The SseB protein N-terminal domain-containing protein from Curtobacterium poses a mixed chemical problem. At this site, strands bearing aromatic and aliphatic side chains adjoin loops rich in glycine, proline and polar residues, so an antibody Fv must cover hydrophobic surface while accommodating exposed backbone and charge. All structures and changes in binding described here are predictions, not measurements.

Target sequence: MTNRTGQTVSGWIYEIDPAYDPAGEVPPTAILGAWERGPDGRPAGAFRANPNYVQSPVARMAEVADDEFVTLLAGLSRGEVRPDEFVAAFRLLEFDVFGPASAGFYVLDAEGDRPRRLQAFSSAPHHADIEADFRTVSGSALVDVAANGIALEVNPHPLGTALLPAALFVPATPRA

Starting Fv: VH: EVQLQQSGTVLARPGTSVKMSCKASGYSFWAQEMHWVKQRPGQGLEWIGSILQLIGAINYKQKFKGKAKLTAVTSASTAYMEVNSLTNEDSAVYYCTRNDDRISMAYWGQGTLVTVSA VL: DIQMTQTTSSLSASLGDRVTIGCRASQDIGDFLNWYQQKPDGAVRLLIYYASNLASGVPSRFSGSGSGTHFSLTISNLEQEDIGTYFCHQSLLPVSTFGSGTKLEIK

The two are predicted to dock like this:
Amino acid sequence: MTNRTGQTVSGWIYEIDPAYDPAGEVPPTAILGAWERGPDGRPAGAFRANPNYVQSPVARMAEVADDEFVTLLAGLSRGEVRPDEFVAAFRLLEFDVFGPASAGFYVLDAEGDRPRRLQAFSSAPHHADIEADFRTVSGSALVDVAANGIALEVNPHPLGTALLPAALFVPATPRA
Amino acid sequence: EVQLQQSGTVLARPGTSVKMSCKASGYSFWAQEMHWVKQRPGQGLEWIGSILQLIGAINYKQKFKGKAKLTAVTSASTAYMEVNSLTNEDSAVYYCTRNDDRISMAYWGQGTLVTVSA
Amino acid sequence: DIQMTQTTSSLSASLGDRVTIGCRASQDIGDFLNWYQQKPDGAVRLLIYYASNLASGVPSRFSGSGSGTHFSLTISNLEQEDIGTYFCHQSLLPVSTFGSGTKLEIK
């Protein structure tokens, strides 16, 4: 896991979940823990964990494999990457999807508050425990699917996932 | 909006203990550091210690280690300070004060007056 | 512990005056310096945090400056309600410390 020493609170140095901008609003459940600040302004002593920390999907993905997609997603979450920059970079990546090379895309039906969606994996470690056929597709192909109103669920996980809404991939309407 | 309501005036005998309270409203009590500050008559503000429930941390100024004990009951949004082995030097107003995010000691209680006399 | 020194213990000024209160730290504390006002009735409030940031609800006639070891609080256009005692405070370390205070009176 990438250690992000960031947000400082009076006398303490917090380690913040990588999905959050340390300079912005950080809920208490996104704080992994803290060190005391030493006289030189750097962390001192033992790390003190926050027992109420709730790991983000970004942080969980990074523990499995901190690939180019996970890095890109973290940047989007922190506001370091604009949505148009995210989509441009996403197009240049490769993803694994379910099914043999000759199959179309498998789109899951909407369920509850979950929209119609396509599941993808940013690299092989993210599906290592899944016994299924996978094939590699371009990010451009996934963006084209998403532009038709289909959300992208990248690196799905039972404990929560980052669902990329279709609207993210639709080009902004020029003004007026 | 944060309010800190402290317990009332205490008249105490030397050698006894006092436990005072600071009840917080309008915030996640466990997430923000609560400090305690002493002020003797005509004197300045003296930091005693702090408690941060988020990580289970309690810090004391060296002279108050063993003299003051800080605790908190998160379900009641209440911090406590107990001062033991009271002497005349413990006669003071005691304030609680709470951080607000990155801002140290942003909110202050009204103070608890403790008077120690034989 | 970091010692905070306010060499001026009391100060007398007239309404409308510009008043400057100093504070020194025994080591470099960056901008981890805060200012508090205590009214005569004992009520304490935050004025300035991180050396120069004005707290919510504090009049703009209050300002803070400095970094490292030398800091000042300035009150422009002094008003009657500004009577009280002013404390600096370092928040760099988990062990906090206050200056001894500067009492401000209006003559």

Binder residues are marked HC (heavy chain) or LC (light chain) and numbered sequentially along each chain; unmarked residues belong to the target.

## Variant 1: HC D101R and LC S91D

In the starting design, HC Asp101 in CDR-H3 grazes Val9, and LC Ser91 in CDR-L3 hydrogen-bonds to Gly11, backbone to backbone. With arginine and aspartate in their places, the variant ranks better and becomes the running best.

LC Asp91 keeps that bond, rests against Ser10 and adds a backbone hydrogen bond to Arg37, while HC Arg101 only brushes the target. Firmer anchoring of CDR-L3 may explain the gain, though neither substitution is tested alone.

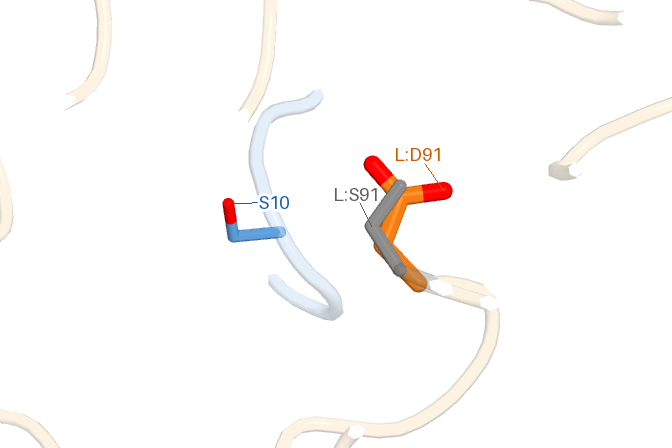
LC S91D beside Ser10, with the old side chain gray, the new one orange and target residues blue. Dashes in these pictures mark polar contacts in a single prediction; the text follows the consensus of the predictions, so the two can differ.

## Variant 2: HC N99Y and LC D91E

Both positions meet Ser10: HC Asn99 hydrogen-bonds to it, and LC Asp91 lies against it while bonding to Gly11 and Arg37. Enlarging both is predicted to impair binding, and the pair is dropped.

HC Tyr99 bonds to the backbone of Val9 and Ser10, but LC Glu91 loses the Gly11 bond, and HC Leu52 leaves Trp12. The extra bulk may shift the interface at a cost the new bonds cannot repay.

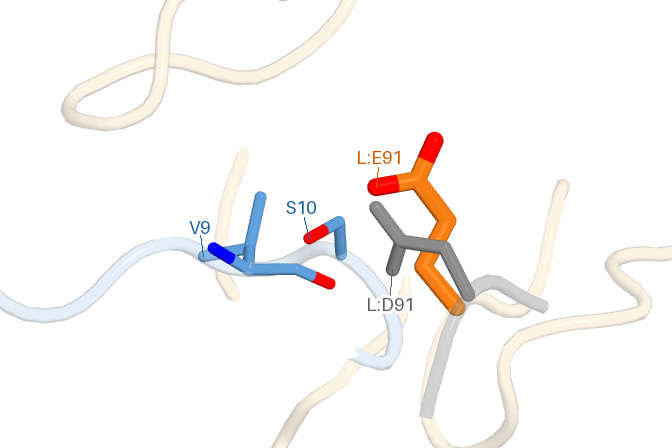
LC D91E with Val9 and Ser10.

## Variant 3: LC L93T

LC Leu93 lies against the loop residues Gly38 and Pro39. Threonine here is computed to be favorable and is carried forward.

It keeps both contacts, while LC Pro94 now reaches Trp12 and HC Glu33 bonds to Ser10. A shorter side chain plausibly lets CDR-L3 settle better against this shallow surface.

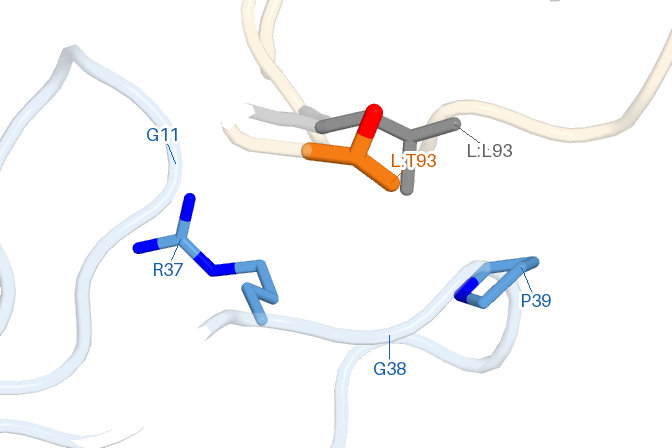
LC L93T with Gly11, Arg37, Gly38 and Pro39.

## Variant 4: HC L52F and R102T

HC Leu52 in CDR-H2 contacts Trp12, while HC Arg102 skims Gln7, Val9, Pro22 and Ala23. Substituting both leaves the ranking essentially unchanged, so the running best stands.

HC Phe52 spans Trp12 and Tyr14, and HC Thr102 meets Thr8, but the bond from HC Glu33 to Ser10 disappears. These exchanges may simply be worth little.

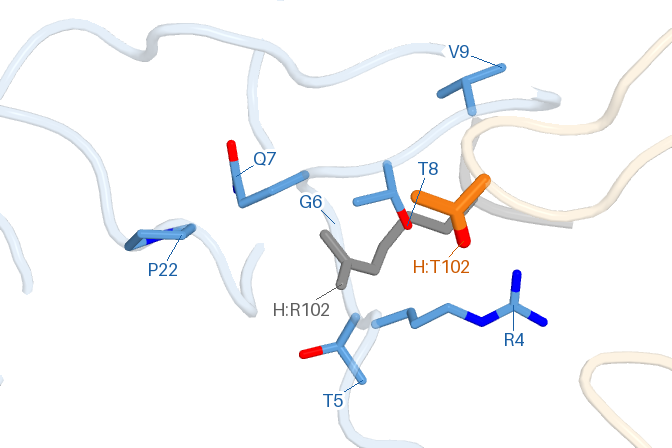
HC R102T near Arg4 through Val9 and Pro22.

## Variant 5: HC E33R, L52R, L54V and S104V

HC Glu33 hydrogen-bonds to Ser10 and Trp12, and HC Ser104 to Ser10. HC Leu52 covers Trp12, and HC Leu54 touches Tyr14, Ile31 and Asn50. The variant replacing all four ranks far worse and is discarded.

The complex cannot be modelled reliably. Two arginines near Trp12 could bring too much bulk and charge, but no single substitution can be blamed.

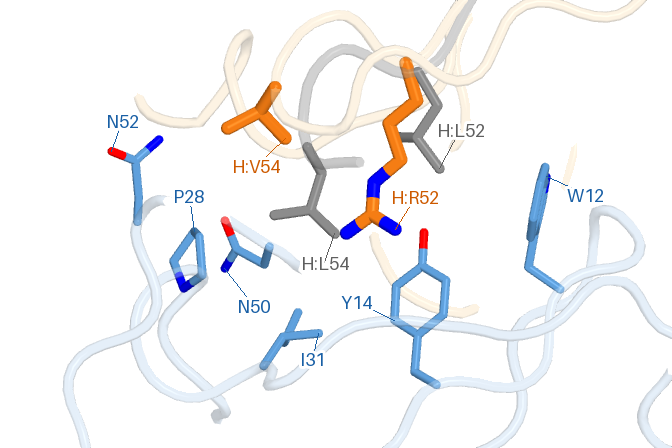
HC L54V and L52R overlaid on the earlier pose, near Trp12, Tyr14, Ile31 and Asn50.

## Variant 6: HC I55R

HC Ile55 nestles among Trp12, Arg48 and Asn50. Arginine here is predicted to impair binding severely, so isoleucine stays.

No dependable pose emerges. The substitution probably removes a compact hydrophobic contact with the indole while placing positive charge beside Arg48.

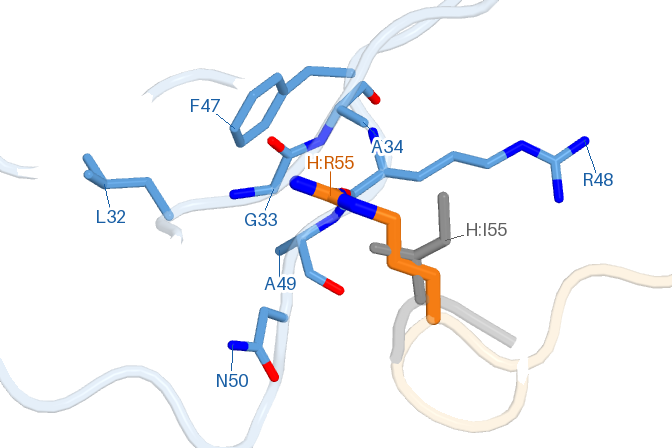
HC I55R overlaid on the earlier pose, near Gly33, Ala34, Arg48 and Asn50.

## Variant 7: HC L52F

HC Leu52, against Trp12, now changes to phenylalanine on its own. The result is computed to be about neutral and is not retained.

Again the ring adds Tyr14, and HC Glu33 loses its bond to Ser10. There appears to be room for an aromatic group, without a clear reward.

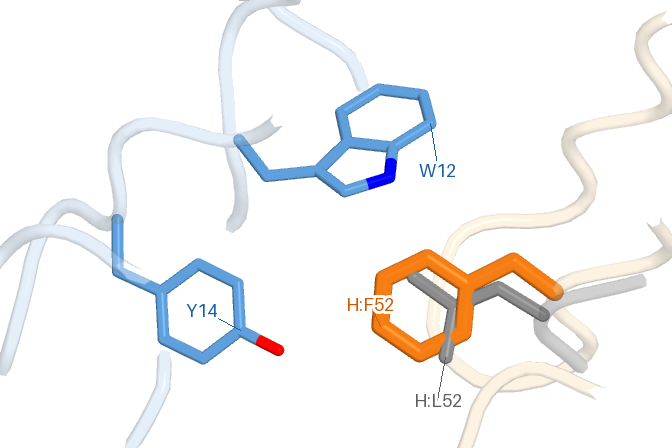
HC L52F with Trp12 and Tyr14.

## Variant 8: HC E33R, L52Y and S104I with LC T93L

These substitutions replace HC Glu33, HC Leu52 and HC Ser104 around Ser10 and Trp12, and return LC Thr93, against Gly38 and Pro39, to leucine. The combination is computed to be strongly unfavorable and is set aside.

Its placement is too uncertain to read contacts. Like variant 5, it puts arginine at HC 33 and a branched hydrophobe at HC 104, suggesting trouble near Ser10, although the other two substitutions may contribute.

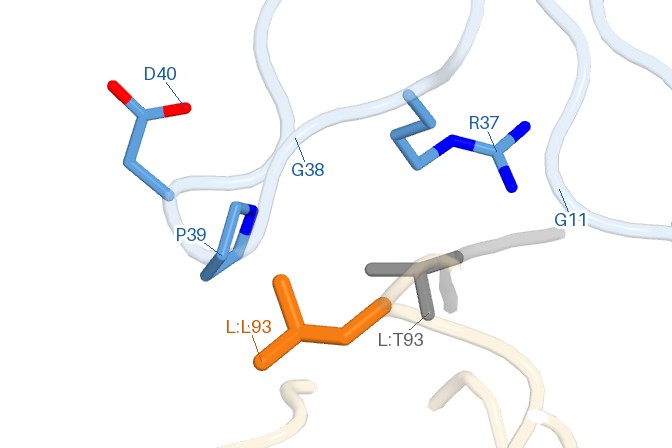
LC T93L overlaid on the earlier pose, near Gly11 and Arg37 through Asp40.

## Variant 9: LC L92N

LC Leu92 lies against Arg37 and Pro39, and its backbone hydrogen-bonds to Arg37. With asparagine the design ranks worse, so leucine remains.

LC Asn92 keeps the backbone bond and adds another hydrogen bond to Arg37, but gives up the packing. LC Gln27 also loses its bond to the Pro39 backbone. Nonpolar contact with the proline and the arginine's aliphatic stem seems worth more than a bond that must compete with water.

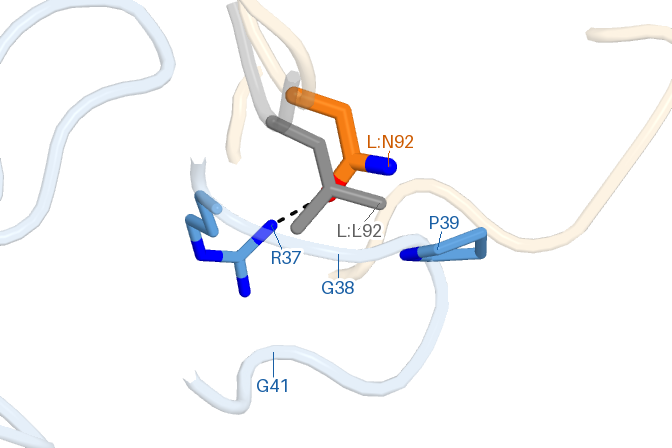
LC L92N with Arg37, Gly38, Pro39 and Gly41.

## Variant 10: HC I103V with LC F32A, N34D and Y50R

HC Ile103 grazes Val9, LC Phe32 leans on Arg37, LC Asn34 has no consistent partner on the target, and LC Tyr50 covers Val9. Predicted binding hardly changes when all four are replaced, and none is kept.

LC Ala32 nearly lets go of Arg37, whereas LC Arg50 contacts Gln7 and Val9, and HC Arg101 engages Tyr14, Ile16 and the Pro22 backbone. Gains and losses may cancel.

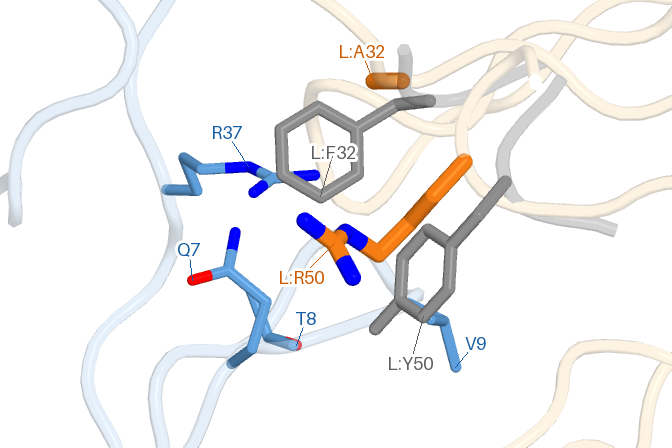
LC Y50R and F32A with Gln7, Thr8, Val9 and Arg37.

## Variant 11: LC P94W

LC Pro94 fits against Gly11, Trp12 and Glu36. Tryptophan is computed to be unfavorable and is not adopted.

It hydrogen-bonds to Glu36 but leaves Gly11 and Trp12, and LC Thr93 and LC Gln27 lose their hold on the Pro39 loop. Exchanging a small, constrained ring for a large one probably displaces CDR-L3.

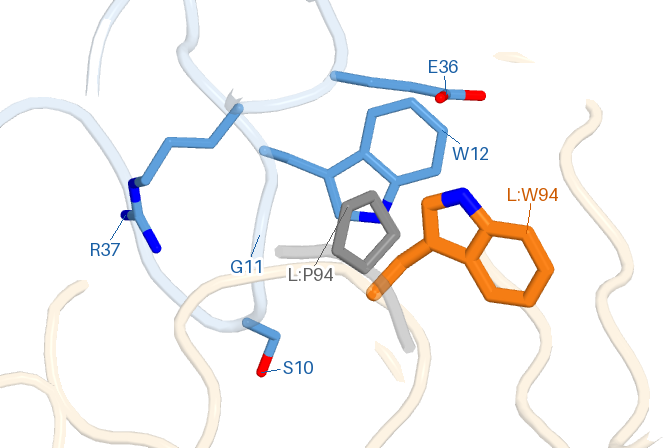
LC P94W with Ser10, Gly11, Trp12, Glu36 and Arg37.

## Variant 12: HC S104T

HC Ser104 hydrogen-bonds to Ser10, and threonine adds a methyl group beside the hydroxyl. This variant ranks level with the running best, which stays in place.

HC Thr104 touches Ser10 without the hydrogen bond, suggesting that this bond is replaceable.

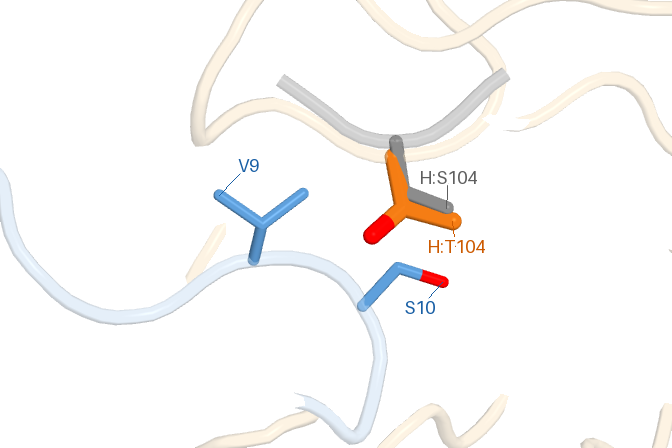
HC S104T with Val9 and Ser10.

## Variant 13: HC E33S

HC Glu33 in CDR-H1 hydrogen-bonds to Ser10 and Trp12. Shortening it to serine has little predicted effect on binding, and glutamate is kept.

HC Ser33 makes neither bond and only brushes Trp12. Those bonds may barely repay the cost of desolvating a carboxylate, so their loss alone is unlikely to explain variants 5 and 8.

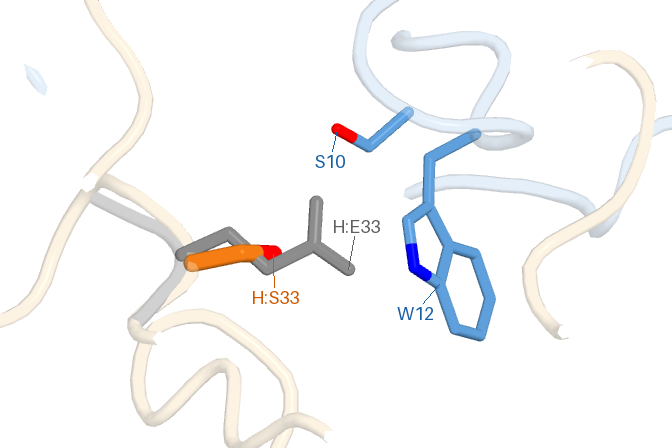
HC E33S with Ser10 and Trp12.

## Variant 14: HC L52F, N99E, D100T and R102T

HC Leu52 contacts Trp12, but the other three are loosely engaged: HC Asn99 now just grazes Ser10, HC Asp100 makes no lasting target contact, and HC Arg102 skims the Val9 and Pro22 loops. Together the substitutions are predicted to improve binding, giving a new running best.

HC Phe52 adds Tyr14, HC Glu99 rests on Ser10, and both threonines touch lightly. The unchanged HC Arg101 now pairs its backbone with that of Val9 and lies against Tyr14 and Ile16. Since HC L52F with R102T was neutral, the substitutions at HC 99 and 100 probably help reseat CDR-H3, perhaps only in this combination.

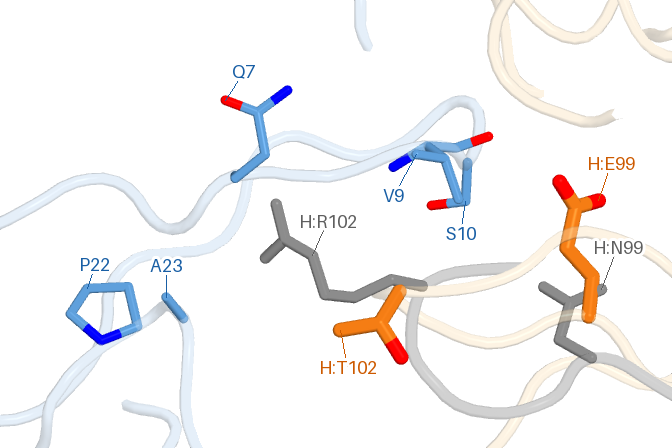
HC R102T and N99E with Gln7, Val9, Ser10, Pro22 and Ala23.

## Variant 15: HC F52Y and I103A

HC Phe52 spans Trp12 and Tyr14, while HC Ile103 scarcely reaches Val9. Changing them to tyrosine and alanine makes the design rank far worse, and neither is retained.

There is no trustworthy model of this complex. The added hydroxyl might be buried without a partner, or alanine might remove internal support for CDR-H3. Tyrosine at HC 52 also appeared in variant 8, but is never tested alone.

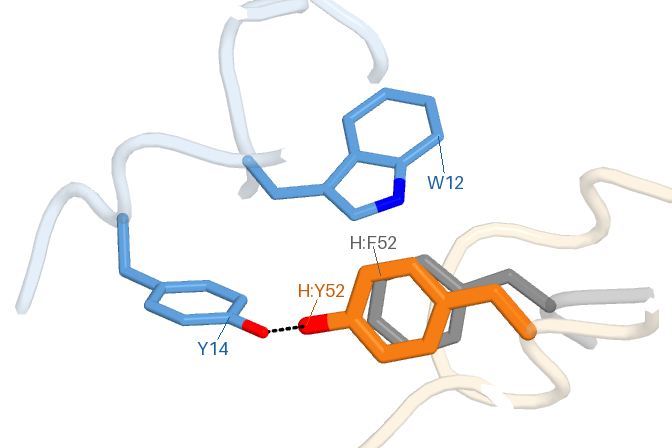
HC F52Y overlaid on the earlier pose, near Trp12 and Tyr14.

## The resulting design

The overall best is variant 14, carrying HC L52F, N99E, D100T, D101R and R102T with LC S91D and L93T. It ranks far better than the start, and its interface is predicted with moderate confidence.

Final Fv: VH: EVQLQQSGTVLARPGTSVKMSCKASGYSFWAQEMHWVKQRPGQGLEWIGSIFQLIGAINYKQKFKGKAKLTAVTSASTAYMEVNSLTNEDSAVYYCTRETRTISMAYWGQGTLVTVSA VL: DIQMTQTTSSLSASLGDRVTIGCRASQDIGDFLNWYQQKPDGAVRLLIYYASNLASGVPSRFSGSGSGTHFSLTISNLEQEDIGTYFCHQDLTPVSTFGSGTKLEIK

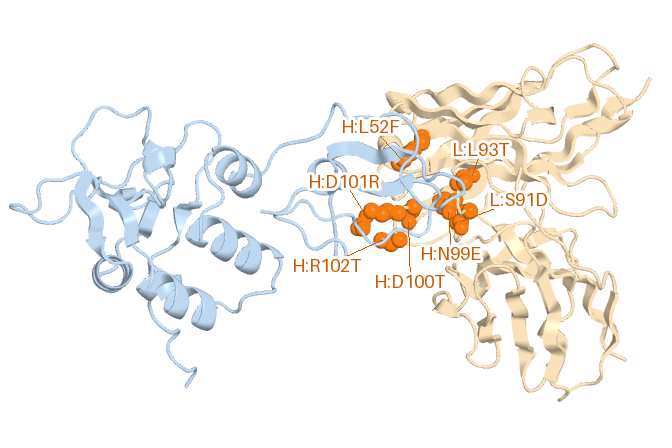
The whole final complex, with the target pale blue, the binder pale orange and side chains that differ from the start as orange spheres.

The predictions favor hydrophobic cover over the target's strands: phenylalanine or leucine at HC 52, with HC Ile55 and HC Ala57, around Trp12, and HC Leu54 against Ile31. HC Trp30 and HC Ala31 extend this cover to Pro28, though neither is varied. In CDR-H3, the favored arrangement has HC Glu99 on Ser10 and HC Arg101 stretched over Tyr14 and Ile16, bonding to the backbone of Val9 and Pro22. In CDR-L3, it has the LC Asp91 backbone paired with Gly11, nonpolar LC Leu92 on Arg37, compact LC Thr93 on Gly38 and Pro39, and LC Pro94 against Trp12.

Serine at HC 33 and threonine at HC 104 appear tolerated. The predictions argue against arginine at HC 55, asparagine at LC 92 and tryptophan at LC 94, and less certainly against tyrosine at HC 52 or combinations that crowd Ser10 and Trp12. On this surface, they favor preserving close packing over trading it for an extra hydrogen bond.